# Reading an Antibody Interface, One Substitution at a Time

The target is a stress-response A/B barrel domain-containing protein from Eubacteriales, and the binder is an antibody Fv with a heavy chain and a light chain.

Target sequence: MVRHIVSWNFKPELTEQQRKELAAQVVEQLNALQGQIPGLVHIQAHCPPMDSSNCDLVLYSEVSCPEDLPAYQNHPAHQAVLPLIKENFCDRRCCDF

Starting antibody, the first reference: VH: QVQLVQSGAEVKKPGASVKVSCKASGYTFTSYALSWVRQAPGQGLEWMGVILNGGVTLYAQKLQGRVTMTTDTSTSTAYMELRSLRSDDTAVYYCARRKSTAFDVWGQGTTVTVSS VL: DIQMTQSPSSLSASVGDRVTITCRASEDIRDYLSWYQQKPGKAPKLLIYAADNLQTGVPSRFSGSGSGTDFTLTISSLQPEDFATYYCQQFYRGTTFGQGTKLEIK

Predicted starting complex, target first:
């Protein structure tokens, strides 16, 4: 089991209304991957996470084995979400364990 | 306010194709995945496939090769085409919006009858 | 594929009864379980999501419980409008429905 955790911040130029709309959109698109990608065991996004956090978006995912991580990341369903994230978010941090 | 409205009933002969439409309103169409689910007379619910964001489709293995699901984002409409129809494809066909881990909104259903 | 097995397949009950329907998954699905109600000629209606969360607008007499492989839908005091077929469904890996439980008036 590989735990793949990624965090981002909103780009600073986004208005509060844009942030609210994006939060709903990005969470639903990421969570919809649950059950759809071979090797992806669990996926859950939060935008925003709890108030104690210093990031705006977190993605928690679990894949079955190390080989399944690149397979998940390269899957067309995952790739289709990336433009929304790249257009609106920055400061990507990643932790695998 | 959130609605999925489907096209009307169809009667088809074996070997034909059917294309069912599902028009969404009251929400941002591209934010949610949409699935098709069918129900044969007197039977349970059978998942057929999903259209994810960006038009990525995943089909039930049983239907692979016979089904095509598409969207038109300019009209907020999803389509399901089932080819090479057989009598056991007779069913009510539903579209359903996925919200998180459930189907929270369903279309009214489209009856497709396949008979000689 | 994850198989979902409901029990019982049909059940008769009276208005005011407490009703329990169970759903068993062939493997651990955590809490990725939803319940639907379907009346004849109508589309299914979501009742419970994520095993135990009541959908907005659904009466509080409905509740869900369970995690892993064993899940329960409970109707605490049956009403006339609750006679329907009930389906469980998982989203953990693929999408699979249970075969349904028909709840009839006694």
């Amino acid at each position: 089991m590989v735990r793949h955790i990624v965090s981002w911040n909103f780009k600073p130029e986004l208005t509060e209304q844009q942030r609210k709309e994006l939060a709903a959109q990005v969470v639903e698109q990421l969570n919809a991957l649950q059950g759809q990608i071979p090797g992806l065991v669990h996926i859950q996004a939060h935008c925003p996470p709890m108030d104690s956090s210093n990031c705006d978006l977190v993605l928690y995912s679990e894949v079955s084995c190390p080989e399944d991580l690149p397979a998940y990341q390269n899957h067309p369903a995952h790739q289709a979400v990336l433009p929304l994230i790249k257009e609106n978010f920055c400061d990507r941090r990643c932790c695998d364990f | 306010q959130v609605q999925l409205v489907q096209s009307g009933a169809e009667v088809k002969k074996p070997g034909a194709s059917v294309k069912v439409s599902c028009k969404a309103s009251g929400y941002t169409f591209t934010s949610y995945a949409l699935s098709w689910v069918r129900q044969a007379p007197g039977q349970g619910l059978e998942w057929m496939g999903v259209i994810l964001n960006g038009g990525v489709t995943l089909y039930a293995q049983k239907l692979q090769g016979r089904v095509t699901m598409t969207t038109d984002t300019s009209t907020s409409t999803a389509y399901m085409e089932l080819r090479s129809l057989r009598s056991d494809d007779t069913a009510v066909y539903y579209c359903a919006r996925r919200k998180s881990t459930a189907f929270d909104v369903w279309g009214q259903g489209t009856t497709v009858t396949v008979s000689s | 594929d994850i198989q979902m097995t409901q029990s019982p397949s049909s059940l008769s009950a009276s208005v005011g009864d407490r009703v329990t329907i169970t759903c068993r998954a062939s493997e651990d699905i955590r809490d990725y379980l939803s319940w639907y109600q379907q009346k004849p000629g109508k589309a299914p209606k979501l009742l419970i999501y994520a095993a135990d969360n009541l959908q907005t607008g659904v009466p509080s007499r409905f509740s869900g419980s369970g995690s892993g492989t064993d899940f329960t839908l409970t109707i605490s005091s049956l009403q006339p409008e609750d006679f329907a077929t009930y389906y469980c469904q998982q989203f953990y890996r693929g999408t699979t429905f249970g075969q349904g439980t028909k709840l009839e008036i006694k």

Every structure and every effect on binding below is computed, taken from a structure prediction model's scoring of the interface, and none has been measured. Residues are numbered sequentially along each chain.

## Heavy-chain CDR-H1 and CDR-H3

Q: Heavy-chain S31F, in CDR-H1, replaces a small polar side chain with a large aromatic one. What happens to the modelled interface?

A: With S31F, the modelled interface improves, and this variant becomes the reference. Heavy-chain S31 already rests against target Q25, and F31 stays against the same residue. The likely reason is size: the aromatic ring offers more surface to Q25 than serine can.

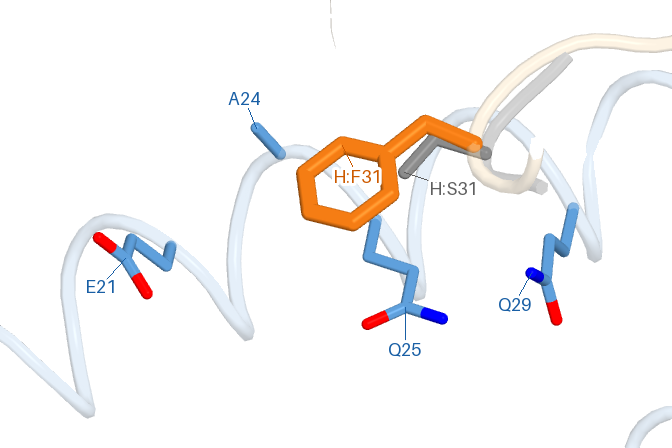
Close-up of heavy-chain S31F, with the old side chain in gray, the new one in orange and target residues E21, A24, Q25 and Q29 in blue. The close-ups each come from a single predicted structure, whose polar contacts are dashed; a bond that most other predictions lack is treated as absent in the text.

Q: Heavy-chain S100G, in CDR-H3, removes a side chain altogether. How does the variant compare with the reference?

A: S100G is predicted to be harmless: the score is about the same, and the reference stays. Heavy-chain S100 meets target E28 through a hydrogen bond from its own backbone, and G100 makes the same bond. Since the side chain takes no part in that contact, losing it probably matters little.

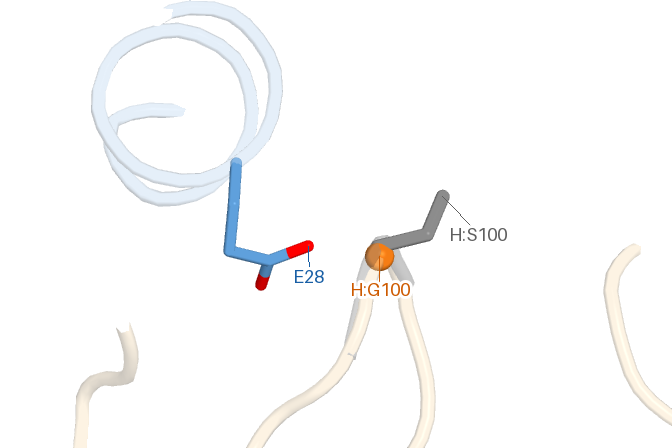
Close-up of heavy-chain S100G, with target residue E28 drawn.

## Light-chain CDR-L3, with CDR-L1 and heavy-chain CDR-H2

Q: Light-chain F91M, in CDR-L3, exchanges an aromatic side chain for a flexible, nonpolar one. Does the prediction shift?

A: F91M leaves predicted binding about level, so the reference is kept. Both F91 and M91 only skirt target Q34 and G35, which may be why the exchange counts for little. Elsewhere, heavy-chain N53 loses its side-chain hydrogen bonds to target Q29 and to the backbone of target A80, without a visible penalty in the score.

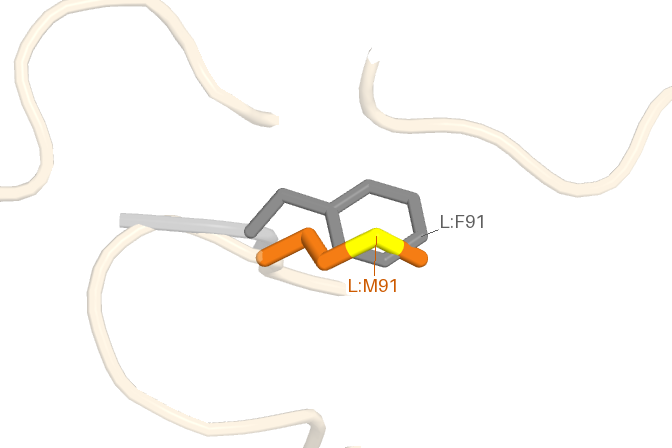
Close-up of light-chain F91M, where no target residue is close enough to be drawn.

Q: Heavy-chain V50M/L52F, in CDR-H2, is combined with light-chain G94L, in CDR-L3. All three new side chains are larger. Is the combination a stronger or weaker binder by prediction?

A: V50M/L52F/G94L is expected to be a weaker binder, and the reference stays. Heavy-chain V50 sits at the edge of target Q36, while M50 has no lasting contact. F52 still lies against Q36, as L52 does, and light-chain L94 keeps the backbone-to-backbone hydrogen bond that G94 makes with target G35. The clearer losses are at heavy-chain N53, which gives up its contact with Q29 and its hydrogen bonds to Q29 and the A80 backbone. Crowding by the added bulk is possible, but the three substitutions cannot be separated.

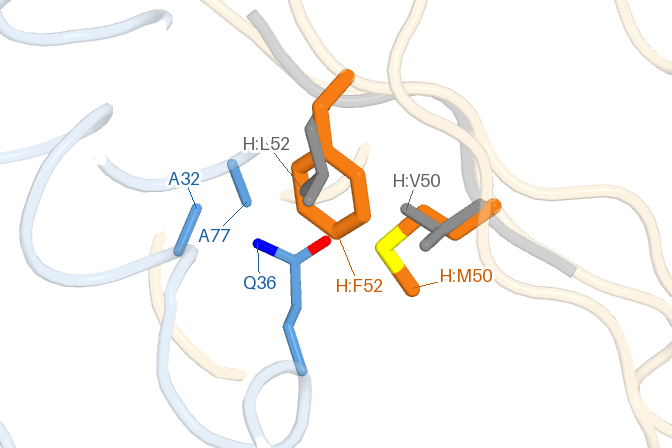
Close-up of heavy-chain L52F and V50M, with target residues A32, Q36 and A77 drawn.

Q: Heavy-chain V50Y, in CDR-H2, is joined by light-chain R30P, in CDR-L1, and G94P, in CDR-L3. What does the model make of V50Y/R30P/G94P?

A: V50Y/R30P/G94P is far inferior by the score, and the reference is unchanged. In the reference, light-chain R30 lies against target H42 and forms a salt bridge with target E62, G94 shares a backbone hydrogen bond with G35, and heavy-chain V50 sits near Q36. The model cannot place the three new residues reliably, so their contacts cannot be read. Proline carries no charge to pair with E62, which may contribute, but no single substitution can be blamed.

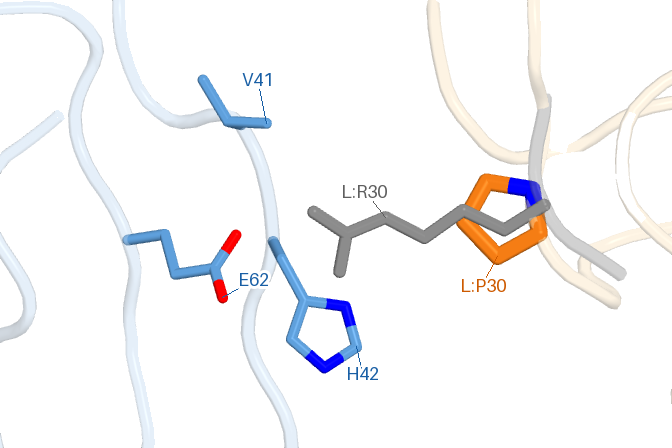
Close-up of light-chain R30P, with target residues V41, H42 and E62 drawn.

Q: Light-chain F91N, in CDR-L3, puts a polar amide where an aromatic ring was. Does polarity matter at this position?

A: F91N is predicted to bind about as well as the reference, which therefore stays. F91 lies at the margin of target Q34 and G35; N91 does too, and also comes near Q36. Neighbouring light-chain Y92 gains contact with target V41. As with methionine at this position, so marginal a contact probably gives the side chain little influence.

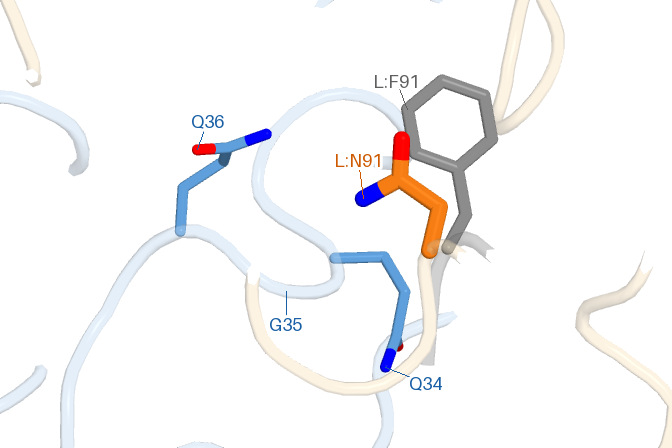
Close-up of light-chain F91N, with target residues Q34, G35 and Q36 drawn.

Q: Light-chain Y92H, also in CDR-L3, trades a phenol for a smaller, more polar ring. Is it helpful, harmless or harmful?

A: Y92H is predicted to be harmless, with no real change in score, and is not carried forward. The backbone hydrogen bond from position 92 to target Q34 persists. The H92 side chain adds a hydrogen bond to the backbone of target V41, yet the score does not rise, and the contacts do not explain why.

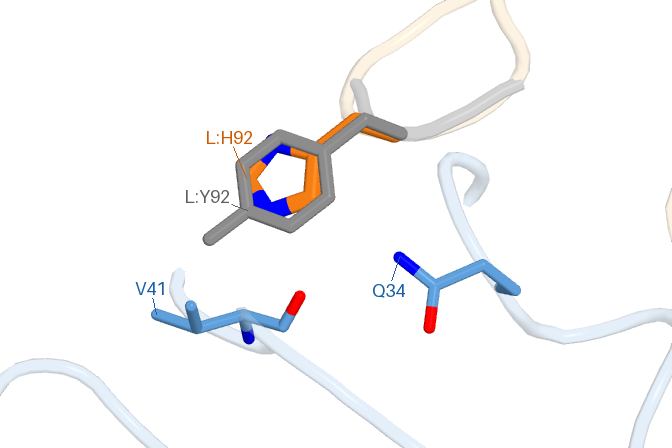
Close-up of light-chain Y92H, with target residues Q34 and V41 drawn.

## Heavy-chain CDR-H1, CDR-H2 and CDR-H3

Q: Heavy-chain T30S/Y32T, in CDR-H1, is combined with V56D, in CDR-H2. How does the modelled interface respond to T30S/Y32T/V56D?

A: With T30S/Y32T/V56D, the modelled interface deteriorates severely, and the reference stays. In the reference, the T30 backbone hydrogen-bonds to target Q29, Y32 rests against target E28, and V56 lies against target P76 and A77. None of the three replacements has a dependable modelled position. A charged aspartate is a poor match for nonpolar P76 and A77, a plausible part of the loss, although the substitutions were made together.

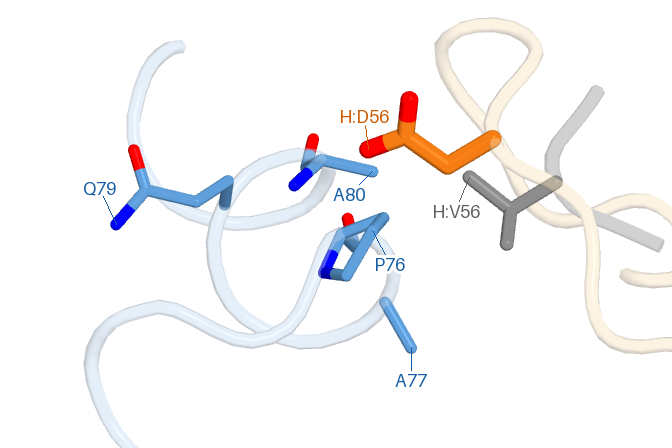
Close-up of heavy-chain V56D, with target residues P76, A77, Q79 and A80 drawn.

Q: Heavy-chain L58M, in CDR-H2, exchanges one nonpolar side chain for another of similar size. What is the predicted effect?

A: L58M scores about the same, and the reference holds. Both L58 and M58 lie against target Q36. The similar size and nonpolar character of the two side chains probably account for the even result.

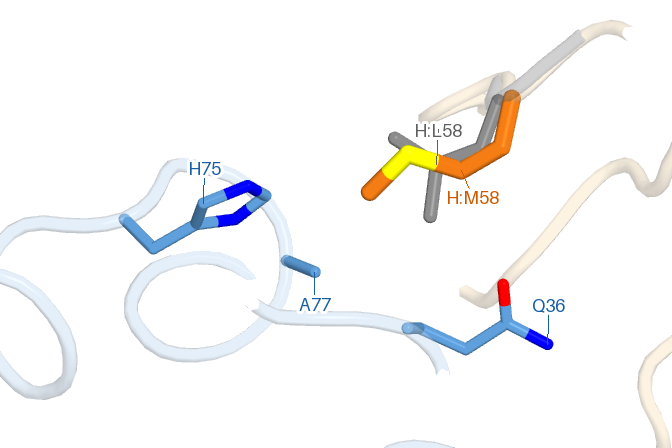
Close-up of heavy-chain L58M, with target residues Q36, H75 and A77 drawn.

Q: Heavy-chain S100K, in CDR-H3, introduces a long, positively charged side chain. Does the charge alter predicted binding?

A: S100K is neither better nor worse by the score, so the reference remains. K100 keeps the backbone hydrogen bond to target E28 that S100 makes. Lysine could in principle attract the acidic E28, but no salt bridge appears in the model. This position seems to work through its backbone, which agrees with the level result for glycine.

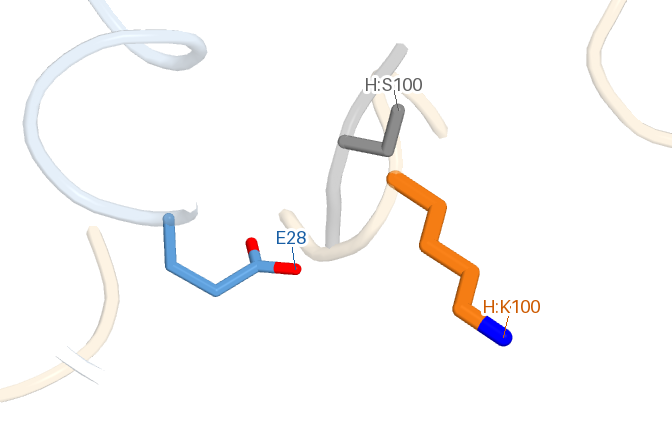
Close-up of heavy-chain S100K, with target residue E28 drawn.

Q: Heavy-chain L52E, in CDR-H2, replaces a nonpolar side chain with an acidic one. Can the interface accept it?

A: L52E is predicted to be very harmful, and the reference is retained. L52 lies against target Q36, whereas E52 has no placement the model can support. The negative charge, in place of a nonpolar side chain, is the probable cause. Here a single substitution carries the whole effect.

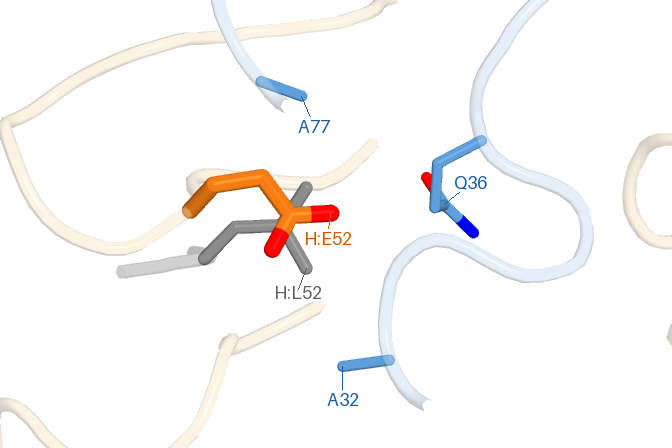
Close-up of heavy-chain L52E, with target residues A32, Q36 and A77 drawn.

Q: Heavy-chain N53A, in CDR-H2, cuts a polar side chain down to a small nonpolar one. What happens to the score?

A: N53A is superior by the score and becomes the new reference. The N53 side chain hydrogen-bonds to target Q29 and to the backbone of target A80, and also touches Q29. A53 keeps only the contact with Q29. Fewer hydrogen bonds therefore accompany a better prediction. One possible reason is that a small, nonpolar side chain suits the neighbourhood of A80 better than a polar amide does.

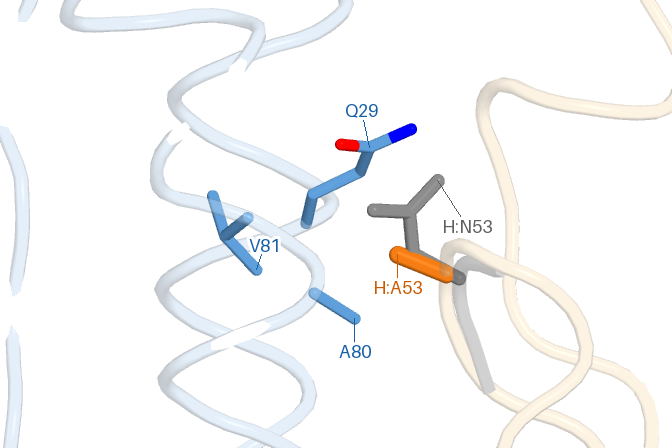
Close-up of heavy-chain N53A, with target residues Q29, A80 and V81 drawn.

Q: Heavy-chain G54K, in CDR-H2, gives a bare position a long, charged side chain. Does the extra reach change the prediction?

A: G54K is expected to bind about equally well, so the reference does not change. G54 only grazes target A80, while K54 lies against it. The added contact earns no visible gain, perhaps because alanine offers lysine's charge nothing to pair with.

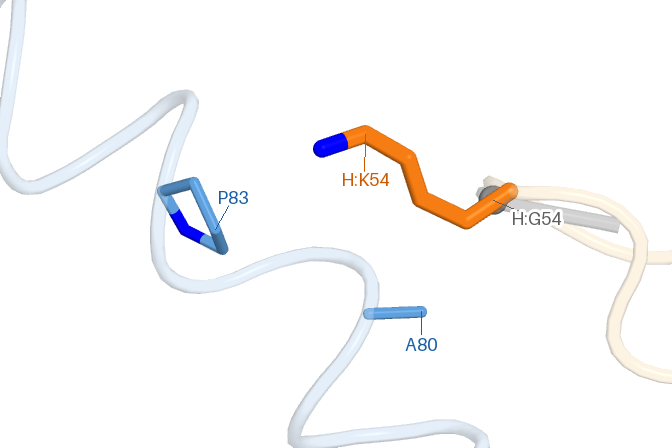
Close-up of heavy-chain G54K, with target residues A80 and P83 drawn.

## Heavy-chain and light-chain loops across the interface

Q: Heavy-chain G54K, in CDR-H2, returns with T101N, in CDR-H3, and light-chain Y92F, in CDR-L3. How does G54K/T101N/Y92F compare with the reference?

A: G54K/T101N/Y92F is predicted to bind better, and all three substitutions enter the reference. K54 again lies against target A80. N101 comes near target N31, A32 and Q34, where T101 has no lasting contact. F92 keeps the backbone hydrogen bond to Q34, adds a backbone-to-backbone one with G35, and rests against V41, a sensible nonpolar pairing. Heavy-chain A53 also reaches A80, and light-chain R30 gains a hydrogen bond to H42, while heavy-chain L52 leaves Q36. G54K alone made no difference, so the gain may need T101N, Y92F or the combination; neither of those was tried alone.

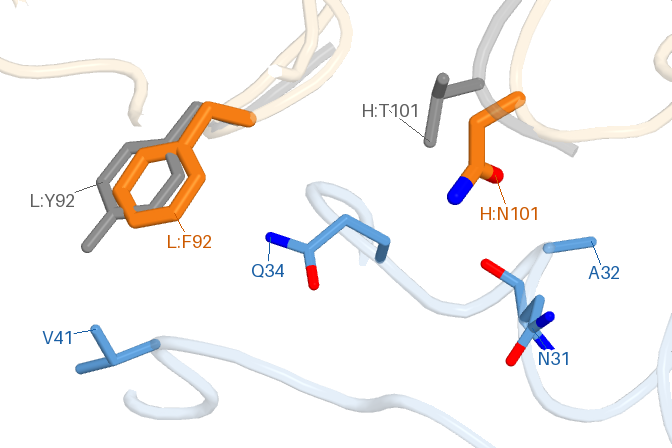
Close-up of light-chain Y92F and heavy-chain T101N, with target residues N31, A32, Q34 and V41 drawn.

Q: Heavy-chain L58S, in CDR-H2, and R98A, in CDR-H3, are combined with light-chain R30T, in CDR-L1. What follows from shortening three side chains at once?

A: L58S/R98A/R30T is inferior by the score, and the reference stands. S58 merely brushes target Q36, where L58 lies firmly against it. A98 loses the contact with target A32 and the side-chain hydrogen bond to the backbone of Q34. Light-chain T30 still touches H42, but the hydrogen bond there and the salt bridge with E62 are gone. Heavy-chain L52, A53 and V56 also lose contacts with A32, A80 and P76, respectively. The shorter side chains probably reach less of the target, but the loss cannot be divided among them.

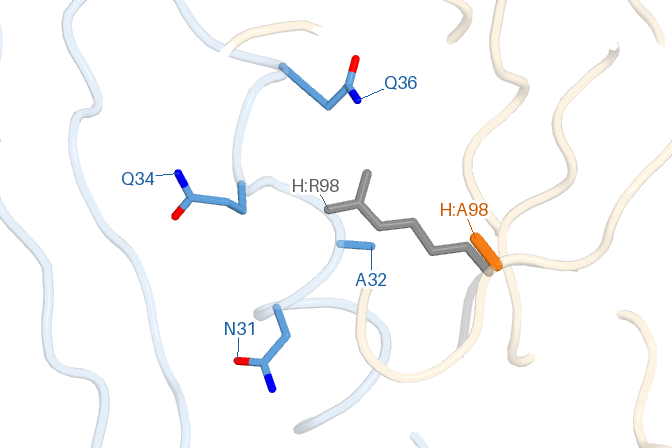
Close-up of heavy-chain R98A, with target residues N31, A32, Q34 and Q36 drawn.

Q: Heavy-chain A33V, in CDR-H1, is paired with light-chain Y32N, in CDR-L1, and F92V, in CDR-L3. Is A33V/Y32N/F92V helpful or harmful?

A: A33V/Y32N/F92V is predicted to be severely harmful, and the reference is kept. Heavy-chain V33 gains contact with target A32. Light-chain Y32, however, lies against target Q34 and H42 and hydrogen-bonds to H42, while N32 only comes near H42. V92 keeps its backbone bonds to Q34 and G35 but loses V41, and light-chain R30 loses its hydrogen bond to H42. Giving up two aromatic rings probably hurts, though the share of each substitution is unknown.

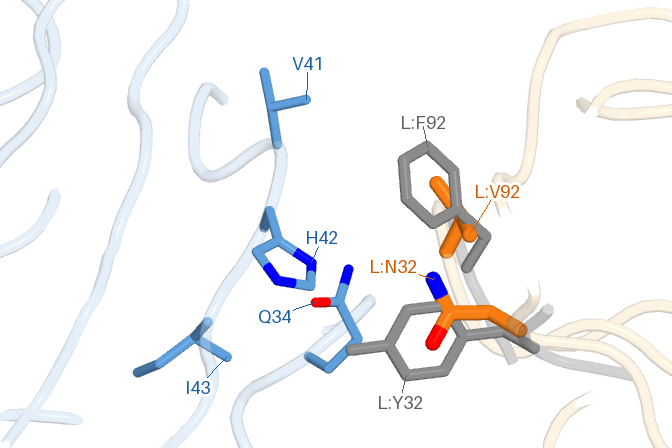
Close-up of light-chain F92V and Y32N, with target residues Q34, V41, H42 and I43 drawn.

Q: Light-chain R30D, in CDR-L1, reverses the charge at one position. How does the prediction respond?

A: R30D is expected to be a weaker binder, so the reference stays. R30 contacts and hydrogen-bonds to target H42 and forms a salt bridge with target E62. D30 is left only near H42. Two negative charges repel, so aspartate is likely a poor partner for E62. On the heavy chain, L52 shifts from A32 to A77, and A53 loses A80.

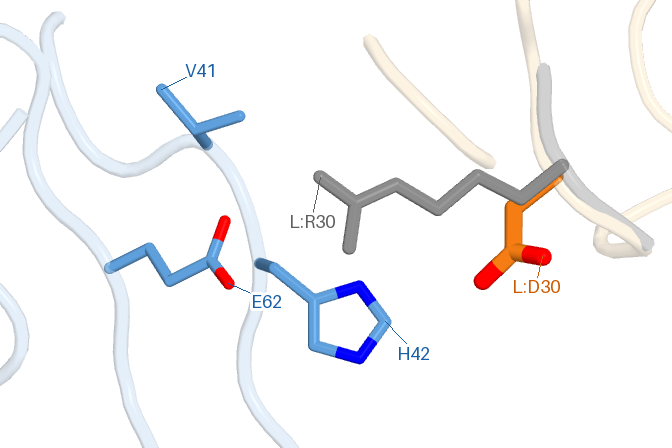
Close-up of light-chain R30D, with target residues V41, H42 and E62 drawn.

Q: Heavy-chain V56N, in CDR-H2, exchanges a nonpolar side chain for a polar amide. Does the interface tolerate it?

A: V56N makes the modelled interface deteriorate, and it is not carried forward. V56 lies against both target P76 and A77, while N56 keeps only A77. Heavy-chain L52 and A53 also lose their contacts with A32 and A80. Asparagine's polarity probably suits this nonpolar patch less well than valine does.

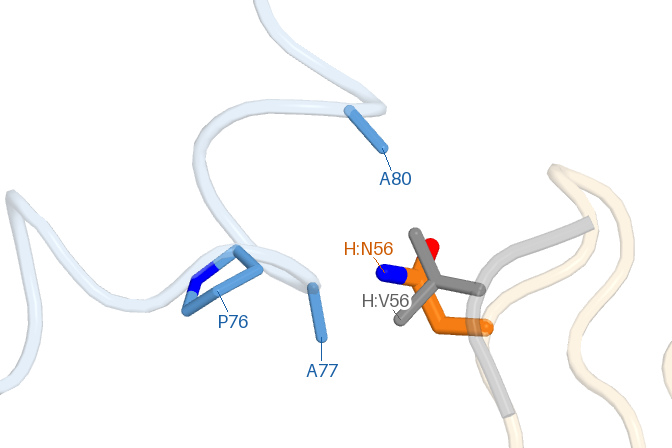
Close-up of heavy-chain V56N, with target residues P76, A77 and A80 drawn.

## The best design overall

The best design is the reference that came from G54K/T101N/Y92F. Relative to the starting antibody it carries heavy-chain S31F, N53A, G54K and T101N, and light-chain Y92F. It is predicted to bind far better than the start, and its modelled interface is confident.

Best design: VH: QVQLVQSGAEVKKPGASVKVSCKASGYTFTFYALSWVRQAPGQGLEWMGVILAKGVTLYAQKLQGRVTMTTDTSTSTAYMELRSLRSDDTAVYYCARRKSNAFDVWGQGTTVTVSS VL: DIQMTQSPSSLSASVGDRVTITCRASEDIRDYLSWYQQKPGKAPKLLIYAADNLQTGVPSRFSGSGSGTDFTLTISSLQPEDFATYYCQQFFRGTTFGQGTKLEIK

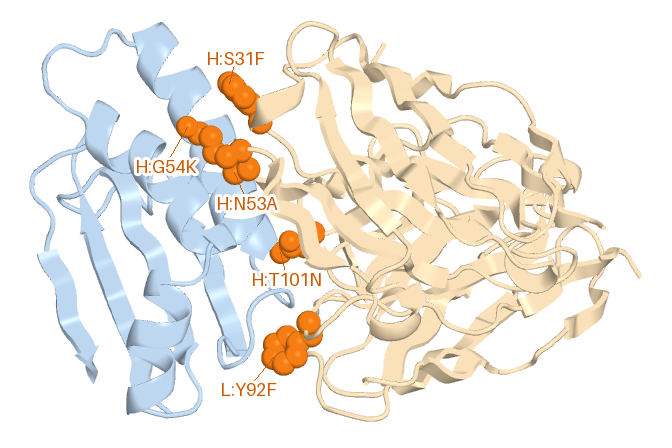
The whole final complex, with the target in pale blue, the binder in pale orange and the side chains that differ from the start as orange spheres.

## What this target wants from a binder

The predictions favor a mostly nonpolar heavy-chain surface against the target's helices. An aromatic at position 31 suits target Q25, and a small alanine at 53 is preferred to asparagine beside Q29 and A80. Position 52 should stay nonpolar: leucine works and glutamate is very costly, while phenylalanine was seen only in a weaker combination. Position 56 favors valine against P76 and A77. Asparagine is worse there, and aspartate appeared only in a much weaker combination. At 58, leucine and methionine are interchangeable against Q36.

On the light chain, the predictions favor a positive charge at position 30, facing target E62 and H42. Aspartate there is harmful by itself, and threonine and proline appeared only in weaker combinations. Tyrosine at 32 and phenylalanine at 92 fit the stretch from Q34 to H42, but the evidence for each comes from grouped substitutions. The same caution applies to heavy-chain R98 and N101 and light-chain G94.

Some positions are forgiving. Heavy-chain 100 accepts serine, glycine or lysine while its backbone holds E28, light-chain 91 accepts phenylalanine, methionine or asparagine, and lysine at heavy-chain 54 is harmless alone. What the predictions advise against most clearly is an acidic residue at heavy-chain 52 or light-chain 30, and a polar one at heavy-chain 56. They also caution against counting hydrogen bonds: N53A removes two and still scores better.